Mutations in an antibody Fv modelled against an Immunity protein 35 domain-containing protein

The target is a bacterial Immunity protein 35 domain-containing protein, possibly a single domain of it.

Target sequence: MTDLLTLAFEWRKSNGYIDKGGVIVLLDYEIQGWVDLLRNPEHWEPGCIAITEDGTLYKAIGGNSYDGADRWQILEKI

Starting Fv sequence: VH: EVQLVESGGGLVQPGGSLRLSCAASGFTVSDNYIHWVRQAPGKGLEWVASILPSEGDISYADSVKGRFTISADTSKNTAYLQMNSLRAEDTAVYYCARQLDIDGEVYPWFGPIGYWGQGTLVTVSS VL: DIQMTQSPSSLSASVGDRVTITCRASQSILSALAWYQQKPGKAPKLLIYSASTLQSGVPSRFSGSRSGTDFTLTISSLQPEDFATYYCQQSRSGITFGQGTKVEIK

The predicted pose of the binder on its target:
Amino acid sequence: MTDLLTLAFEWRKSNGYIDKGGVIVLLDYEIQGWVDLLRNPEHWEPGCIAITEDGTLYKAIGGNSYDGADRWQILEKI
Amino acid sequence: EVQLVESGGGLVQPGGSLRLSCAASGFTVSDNYIHWVRQAPGKGLEWVASILPSEGDISYADSVKGRFTISADTSKNTAYLQMNSLRAEDTAVYYCARQLDIDGEVYPWFGPIGYWGQGTLVTVSS
Amino acid sequence: DIQMTQSPSSLSASVGDRVTITCRASQSILSALAWYQQKPGKAPKLLIYSASTLQSGVPSRFSGSRSGTDFTLTISSLQPEDFATYYCQQSRSGITFGQGTKVEIK
């Protein structure tokens, strides 16, 4: 968890996305991208973690690796 | 208005060299992925090379590695394709193209190609 | 490299017909797929990106869909200006085009 937050912050710092909002999407500790608003769960594999700039986490759940995920679910407090 | 204009095509002998230019207007070459895509007569599209000049990010198709060099001159807002050791199978129309930036999304892989030039014909004589 | 297998290679259709063209990726590309239209002597034109998002200025009779690694371009009611060659393109790992589908007047 702390590693995911660190990865997301360092990506924002390196790419100029500090204070740009949106979410960083990761899968298996690898950056998958940045999007301005959480949407289109079917564009992501189930198990992707989306992290907001203030540190809120979402998980892509349902579906499968060929069709993509069904929805984003907010994770409980960490 | 986004425009890309290719030039430098022509007839060349096998083993020869040719330099294609892609003059851009309506955007800065430095901040955009520029692609070269070719199409042999009567055939489909084949990606050749890509550059993101601000990052120095360059990629080539296996069929051209070691023979072709993509570059950019940001002061002239122009991309180039230096083609060496040309072969008959390199005969094609060569398009210069700009990747579409998808609003609100950034990925570590390439994206769709939103803007294309008119193409320039390269003929490698048999 | 990711292979894109496009089918059919060609088809004949009449104005007003519903036309469906498919592409299959050799491995998962998620939604990193675009569709292009190309008329003779012209550069390709982007129609659809991200599998199903319509490019600005493209008529709503064009649509795209995805099921796993199978992607479909649909023209709901073919118009005279739609007779062209169509290409799919993946961008998840490098760039690969399908071999094209020529849509001809019946």

All structures and mutational effects described here are inferred from computed predictions, and none is measured. Residues are numbered sequentially along each chain, with H: and L: marking the antibody's heavy and light chains and no prefix marking the target.

In round 1, under H:Tyr107Phe, the interface is predicted to become weaker than in the parent, the best design so far. H:Tyr107, in CDR-H3, rests against target Trp44, whereas the variant cannot be placed reliably on the target. Phenylalanine keeps the ring and removes only the hydroxyl, which makes no evident hydrogen bond here, so the contacts do not explain the loss.

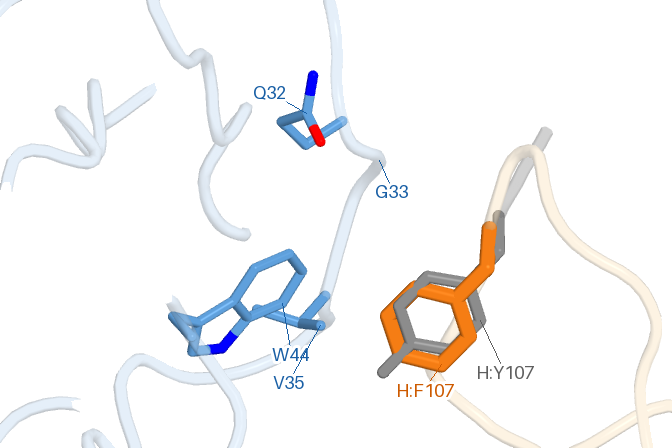
H:Tyr107Phe near target Gln32, Gly33, Val35 and Trp44, with the old side chain in gray, the new one in orange and target residues in blue. Here and below, any dashes link polar atoms that lie close in one sampled model; the text follows the consensus of the predictions, so the two can differ.

The H:Tyr107Trp variant of round 2 is expected to bind worse and is dropped. The tyrosine's contact with Trp44 gives way to an uncertain binding mode. An indole offers more aromatic surface, but its bulk may be hard to accommodate beside the target's own tryptophan.

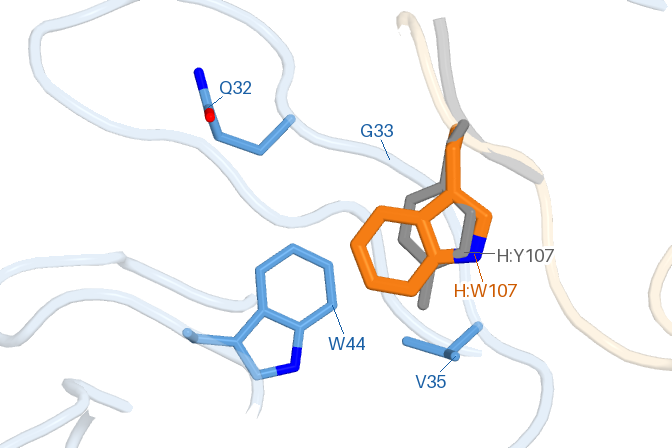
H:Tyr107Trp beside target Gln32, Gly33, Val35 and Trp44.

Round 3 compares H:Glu105Gln with the parent, and modelled binding is weaker. This CDR-H3 glutamate lies against Val35 and forms a salt bridge with Arg39. Glutamine has nearly the same shape but no charge, and the variant has no dependable placement, suggesting that the carboxylate helps to position the loop.

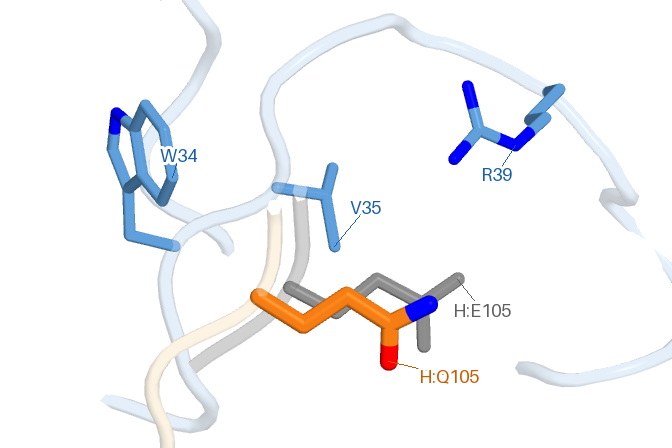
H:Glu105Gln with target Trp34, Val35 and Arg39.

Under L:Ser31Lys, in round 4, the computed interface weakens. The CDR-L1 serine sits against His43, in a target helix, and with lysine the arrangement of the complex is unresolved. A long, flexible, charged side chain may suit this spot poorly, even with Glu42 nearby.

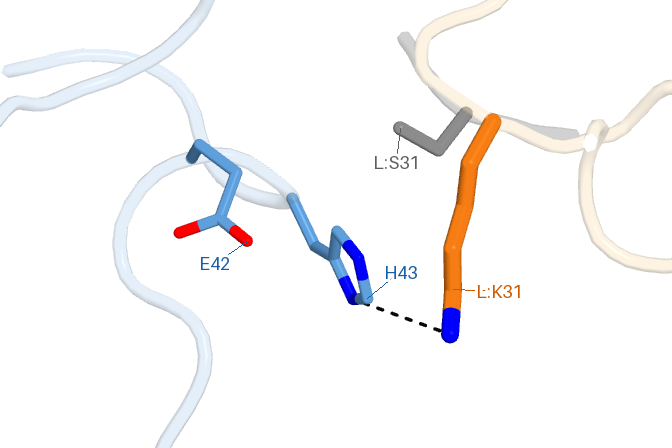
L:Ser31Lys next to target Glu42 and His43.

Round 5 gives the H:Tyr107Leu variant, which is predicted to bind worse and is set aside. No reliable complex emerges to show whether leucine reaches Trp44. It is hydrophobic but lacks the tyrosine's flat face, which may matter for lying against an indole.

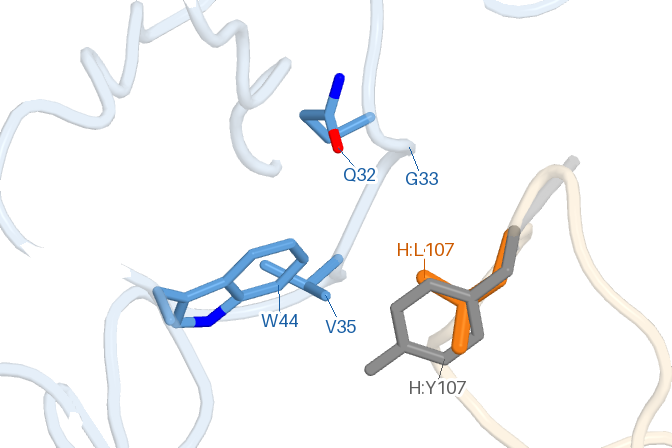
H:Tyr107Leu near target Gln32, Gly33, Val35 and Trp44.

Against the parent, L:Leu30Ala in round 6 has weaker predicted binding. L:Leu30, in CDR-L1, covers part of Trp44 and Glu45, and the alanine variant does not settle into a clear position. A methyl group is probably too short to bury the same surface.

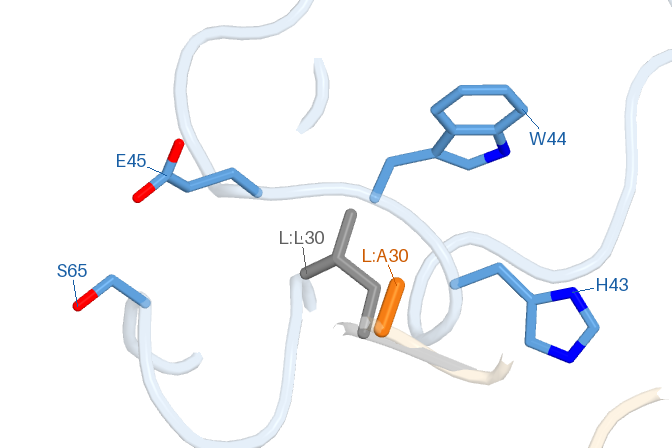
L:Leu30Ala with target His43, Trp44, Glu45 and Ser65.

With L:Leu30Ser, in round 7, the interface is again expected to weaken. Serine could in principle hydrogen bond to Glu45, but the leucine's contacts are replaced by no dependable binding mode. Together with the alanine result, this suggests that the position needs nonpolar bulk, and the starting design remains the parent.

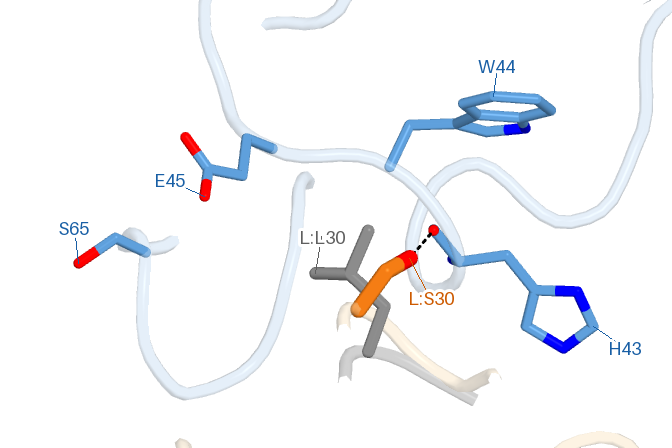
L:Leu30Ser with target His43, Trp44, Glu45 and Ser65.

The H:Pro108Val variant of round 8 is predicted to bind far better and becomes the parent. The CDR-H3 proline touches Gln32, in a target strand. Valine keeps that contact, reaches Ile31 and forms a main-chain hydrogen bond with Gln32, while H:Glu105 loses its contact with Val35. Proline has no amide hydrogen to donate, so replacing it plausibly extends the backbone pairing that H:Gly104 and H:Val106 already make with Asp36 and Trp34. Valine's branched side chain also suits an extended conformation.

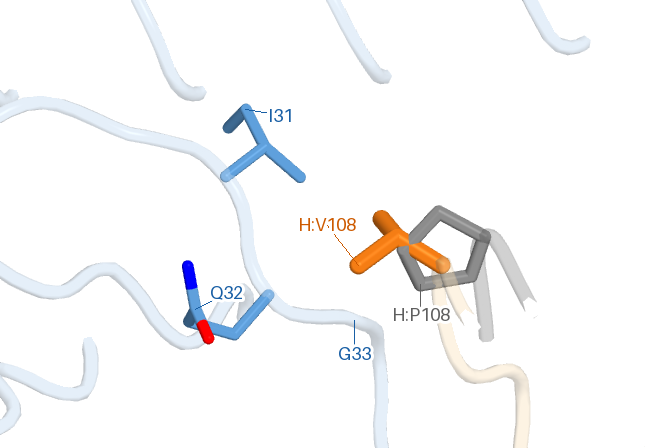
H:Pro108Val alongside target Ile31, Gln32 and Gly33.

In round 9, L:Arg92Asp is far weaker than the parent in predicted binding. The arginine, in CDR-L3, only grazes Gln32, yet the aspartate variant cannot be docked with any certainty. So slight a contact does not account for the effect, although reversing the charge near acidic target residues such as Glu45 could contribute.

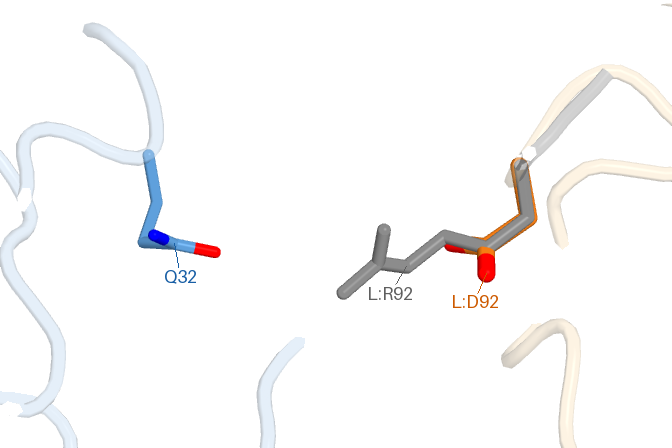
L:Arg92Asp, laid onto the parent's pose, with target Gln32.

Under H:Val108Thr, in round 10, the modelled interface becomes neither stronger nor weaker, and valine stays. Threonine preserves the packing against Ile31 and Gln32 and the main-chain hydrogen bond, and adds a bond from its hydroxyl to the Gln32 backbone. That addition may merely repay the cost of removing water from the hydroxyl. The shared features, a free backbone amide and a small branched side chain, appear to be what matters.

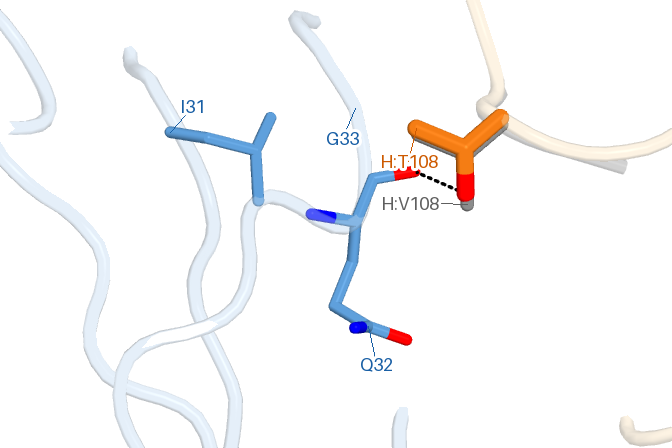
H:Val108Thr alongside target Ile31, Gln32 and Gly33.

The L:Ser31Gly variant of round 11 shows no clear gain or loss in predicted binding and is not retained. In this parent the serine only brushes Glu42 and His43. Glycine makes no persistent target contact, while H:Glu105 regains its contact with Val35. The serine side chain seems to contribute little.

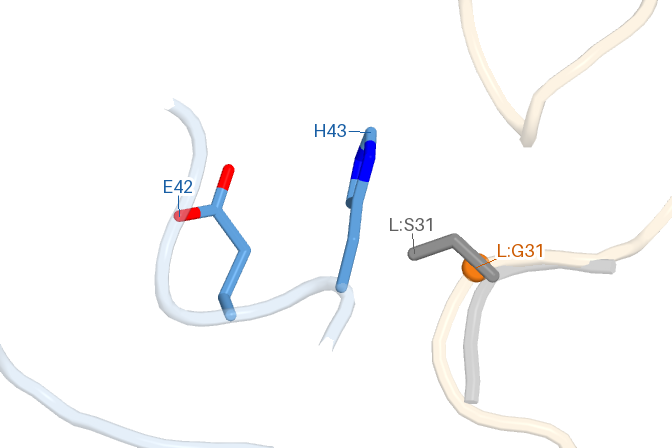
L:Ser31Gly next to target Glu42 and His43.

Round 12 sets L:Ser28Asn against the parent, and computed binding is weaker. Both serine and asparagine at this CDR-L1 position hydrogen bond to the backbone of Ser65, in a target loop. The contacts therefore leave the difference unexplained, though the larger amide may make the same bond with less favorable geometry.

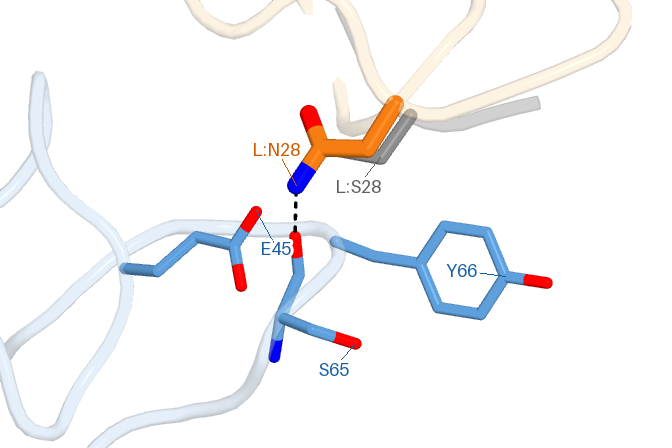
L:Ser28Asn with target Glu45, Ser65 and Tyr66.

Under H:Tyr107Glu, in round 13, the interface is predicted to weaken. In the current parent the tyrosine hydrogen bonds to His43 as well as lying against Trp44, and glutamate keeps only the Trp44 contact. H:Glu105 picks up a hydrogen bond to His43 and a contact with Trp44 but loses its salt bridge to Arg39. A carboxylate is probably a poor substitute for a ring against tryptophan, and it brings a second negative charge close to H:Glu105.

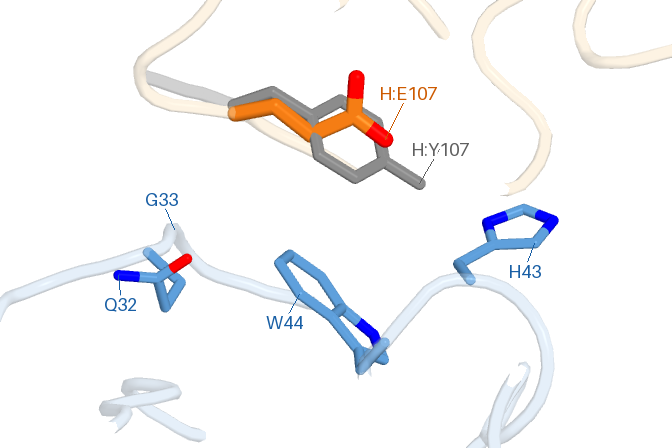
H:Tyr107Glu near target Gln32, Gly33, His43 and Trp44.

Round 14 yields the L:Ser31Val variant, which is expected to bind far better and is kept as the parent. Where serine only skims Glu42 and His43, valine sits firmly against His43, and H:Glu105 gains a hydrogen bond to the same histidine. A compact nonpolar group may cover the imidazole and steady it for that bond. This reading fits the other substitutions here, since glycine offers nothing to pack and lysine is long and charged.

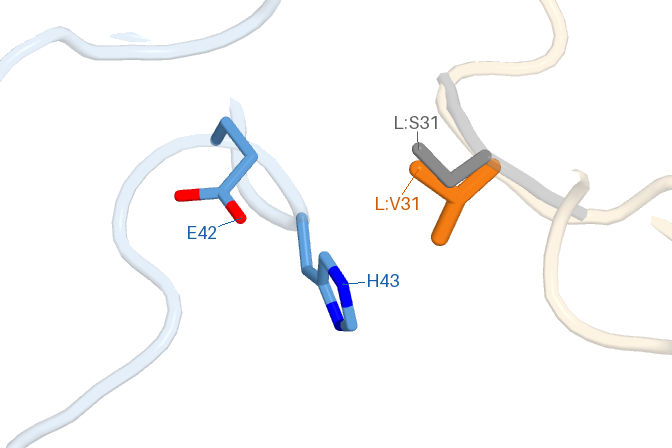
L:Ser31Val next to target Glu42 and His43.

In round 15, H:Tyr107Phe is compared with this parent, and predicted binding is stronger, so the mutation is carried forward. Phenylalanine keeps the contact with Trp44 and gives up the hydrogen bond to His43, while H:Glu105 returns to Val35. The same mutation was unfavorable in round 1, before H:Pro108Val and L:Ser31Val were present. With H:Glu105 now bonding to His43, the hydroxyl may be redundant or in the way, although the comparison does not show which earlier mutation changes the preference.

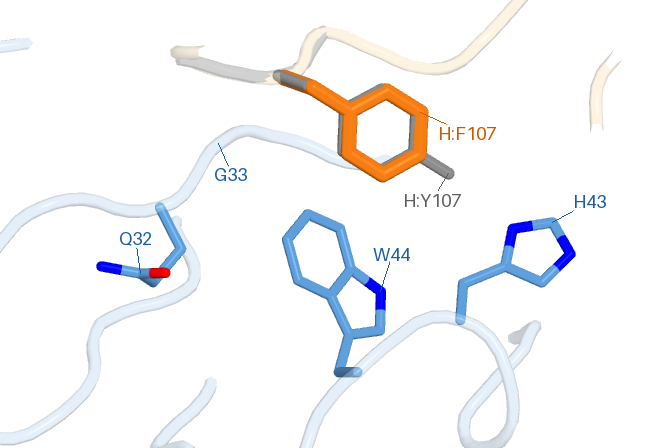
H:Tyr107Phe near target Gln32, Gly33, His43 and Trp44.

Under H:Trp109Val, in round 16, the modelled interface becomes far weaker. This CDR-H3 tryptophan lies against Trp44, and the valine variant has no trustworthy position on the target. The large ring probably helps H:Phe107 and L:Leu30 to enclose Trp44, and it may also support the shape of its own loop.

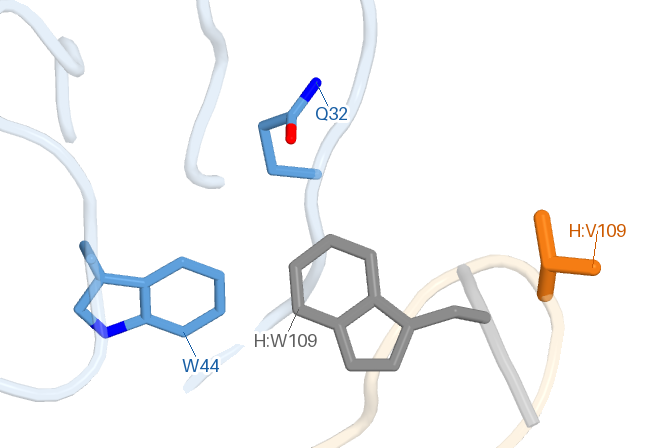
H:Trp109Val with target Gln32 and Trp44.

The L:Arg92Phe variant of round 17 is predicted to bind worse and is discarded. Arginine has only glancing contact with Gln32 and Glu45. Phenylalanine makes no lasting contact with the target, and L:Leu30 loses its contact with Glu45. Both replacements at this position remove a positive charge, and the one that reverses it suffers more against its parent, which is consistent with an electrostatic role but does not establish one.

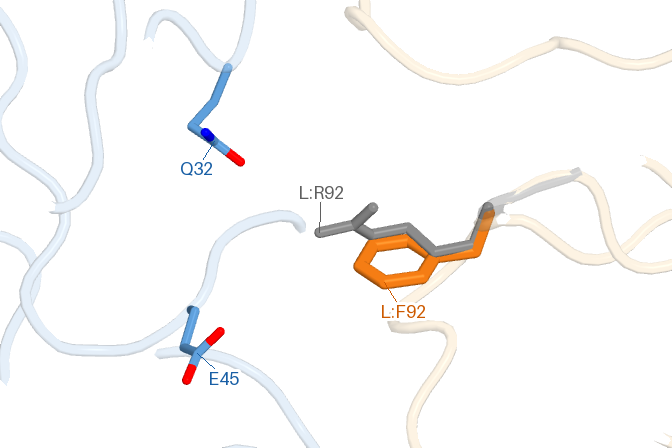
L:Arg92Phe with target Gln32 and Glu45.

The best design overall is that of round 15, carrying H:Tyr107Phe/H:Pro108Val/L:Ser31Val. Its interface is modelled with confidence, and it is predicted to bind far better than the starting Fv.

Final Fv sequence: VH: EVQLVESGGGLVQPGGSLRLSCAASGFTVSDNYIHWVRQAPGKGLEWVASILPSEGDISYADSVKGRFTISADTSKNTAYLQMNSLRAEDTAVYYCARQLDIDGEVFVWFGPIGYWGQGTLVTVSS VL: DIQMTQSPSSLSASVGDRVTITCRASQSILVALAWYQQKPGKAPKLLIYSASTLQSGVPSRFSGSRSGTDFTLTISSLQPEDFATYYCQQSRSGITFGQGTKVEIK

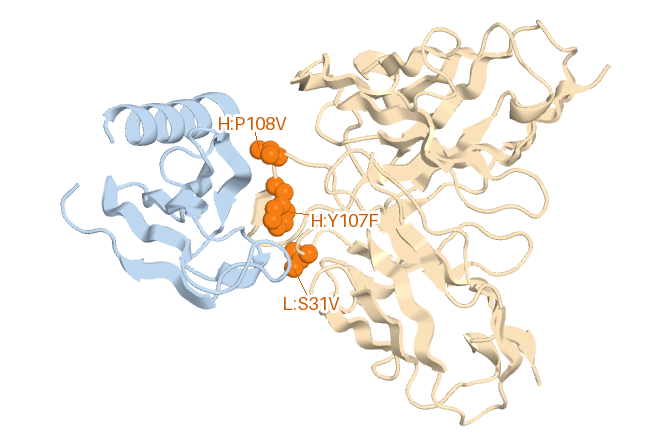
The final complex, with the target in pale blue, the Fv in pale orange and side chains that differ from the start as orange spheres.

Against this target, the predictions favor a CDR-H3 that pairs its backbone with the stretch from Gln32 to Asp36, through H:Gly104, H:Val106 and H:Val108, with H:Val106 also resting on Trp11 and Trp34. Position H:108 does best with a small branched residue, valine or threonine, in place of proline. Trp44 calls for substantial hydrophobic partners: tryptophan at H:109, leucine at L:30 and a six-membered aromatic ring at H:107, where phenylalanine overtakes tyrosine only with valine present at H:108 and L:31. His43 is best served by valine at L:31 together with glutamate at H:105, which in the final model hydrogen bonds to Asn40 and His43 and no longer shows the Arg39 salt bridge.

At the target loop from Ser65 to Asp67, serine is preferred to asparagine at L:28. The framework residues L:Arg66, L:Gly68 and L:Thr69 also contact this loop, but their importance is untested. The predictions argue against shrinking L:Leu30 or H:Trp109, neutralizing H:Glu105, placing lysine at L:31, putting tryptophan, leucine or glutamate at H:107, and replacing L:Arg92, however marginal its contacts appear.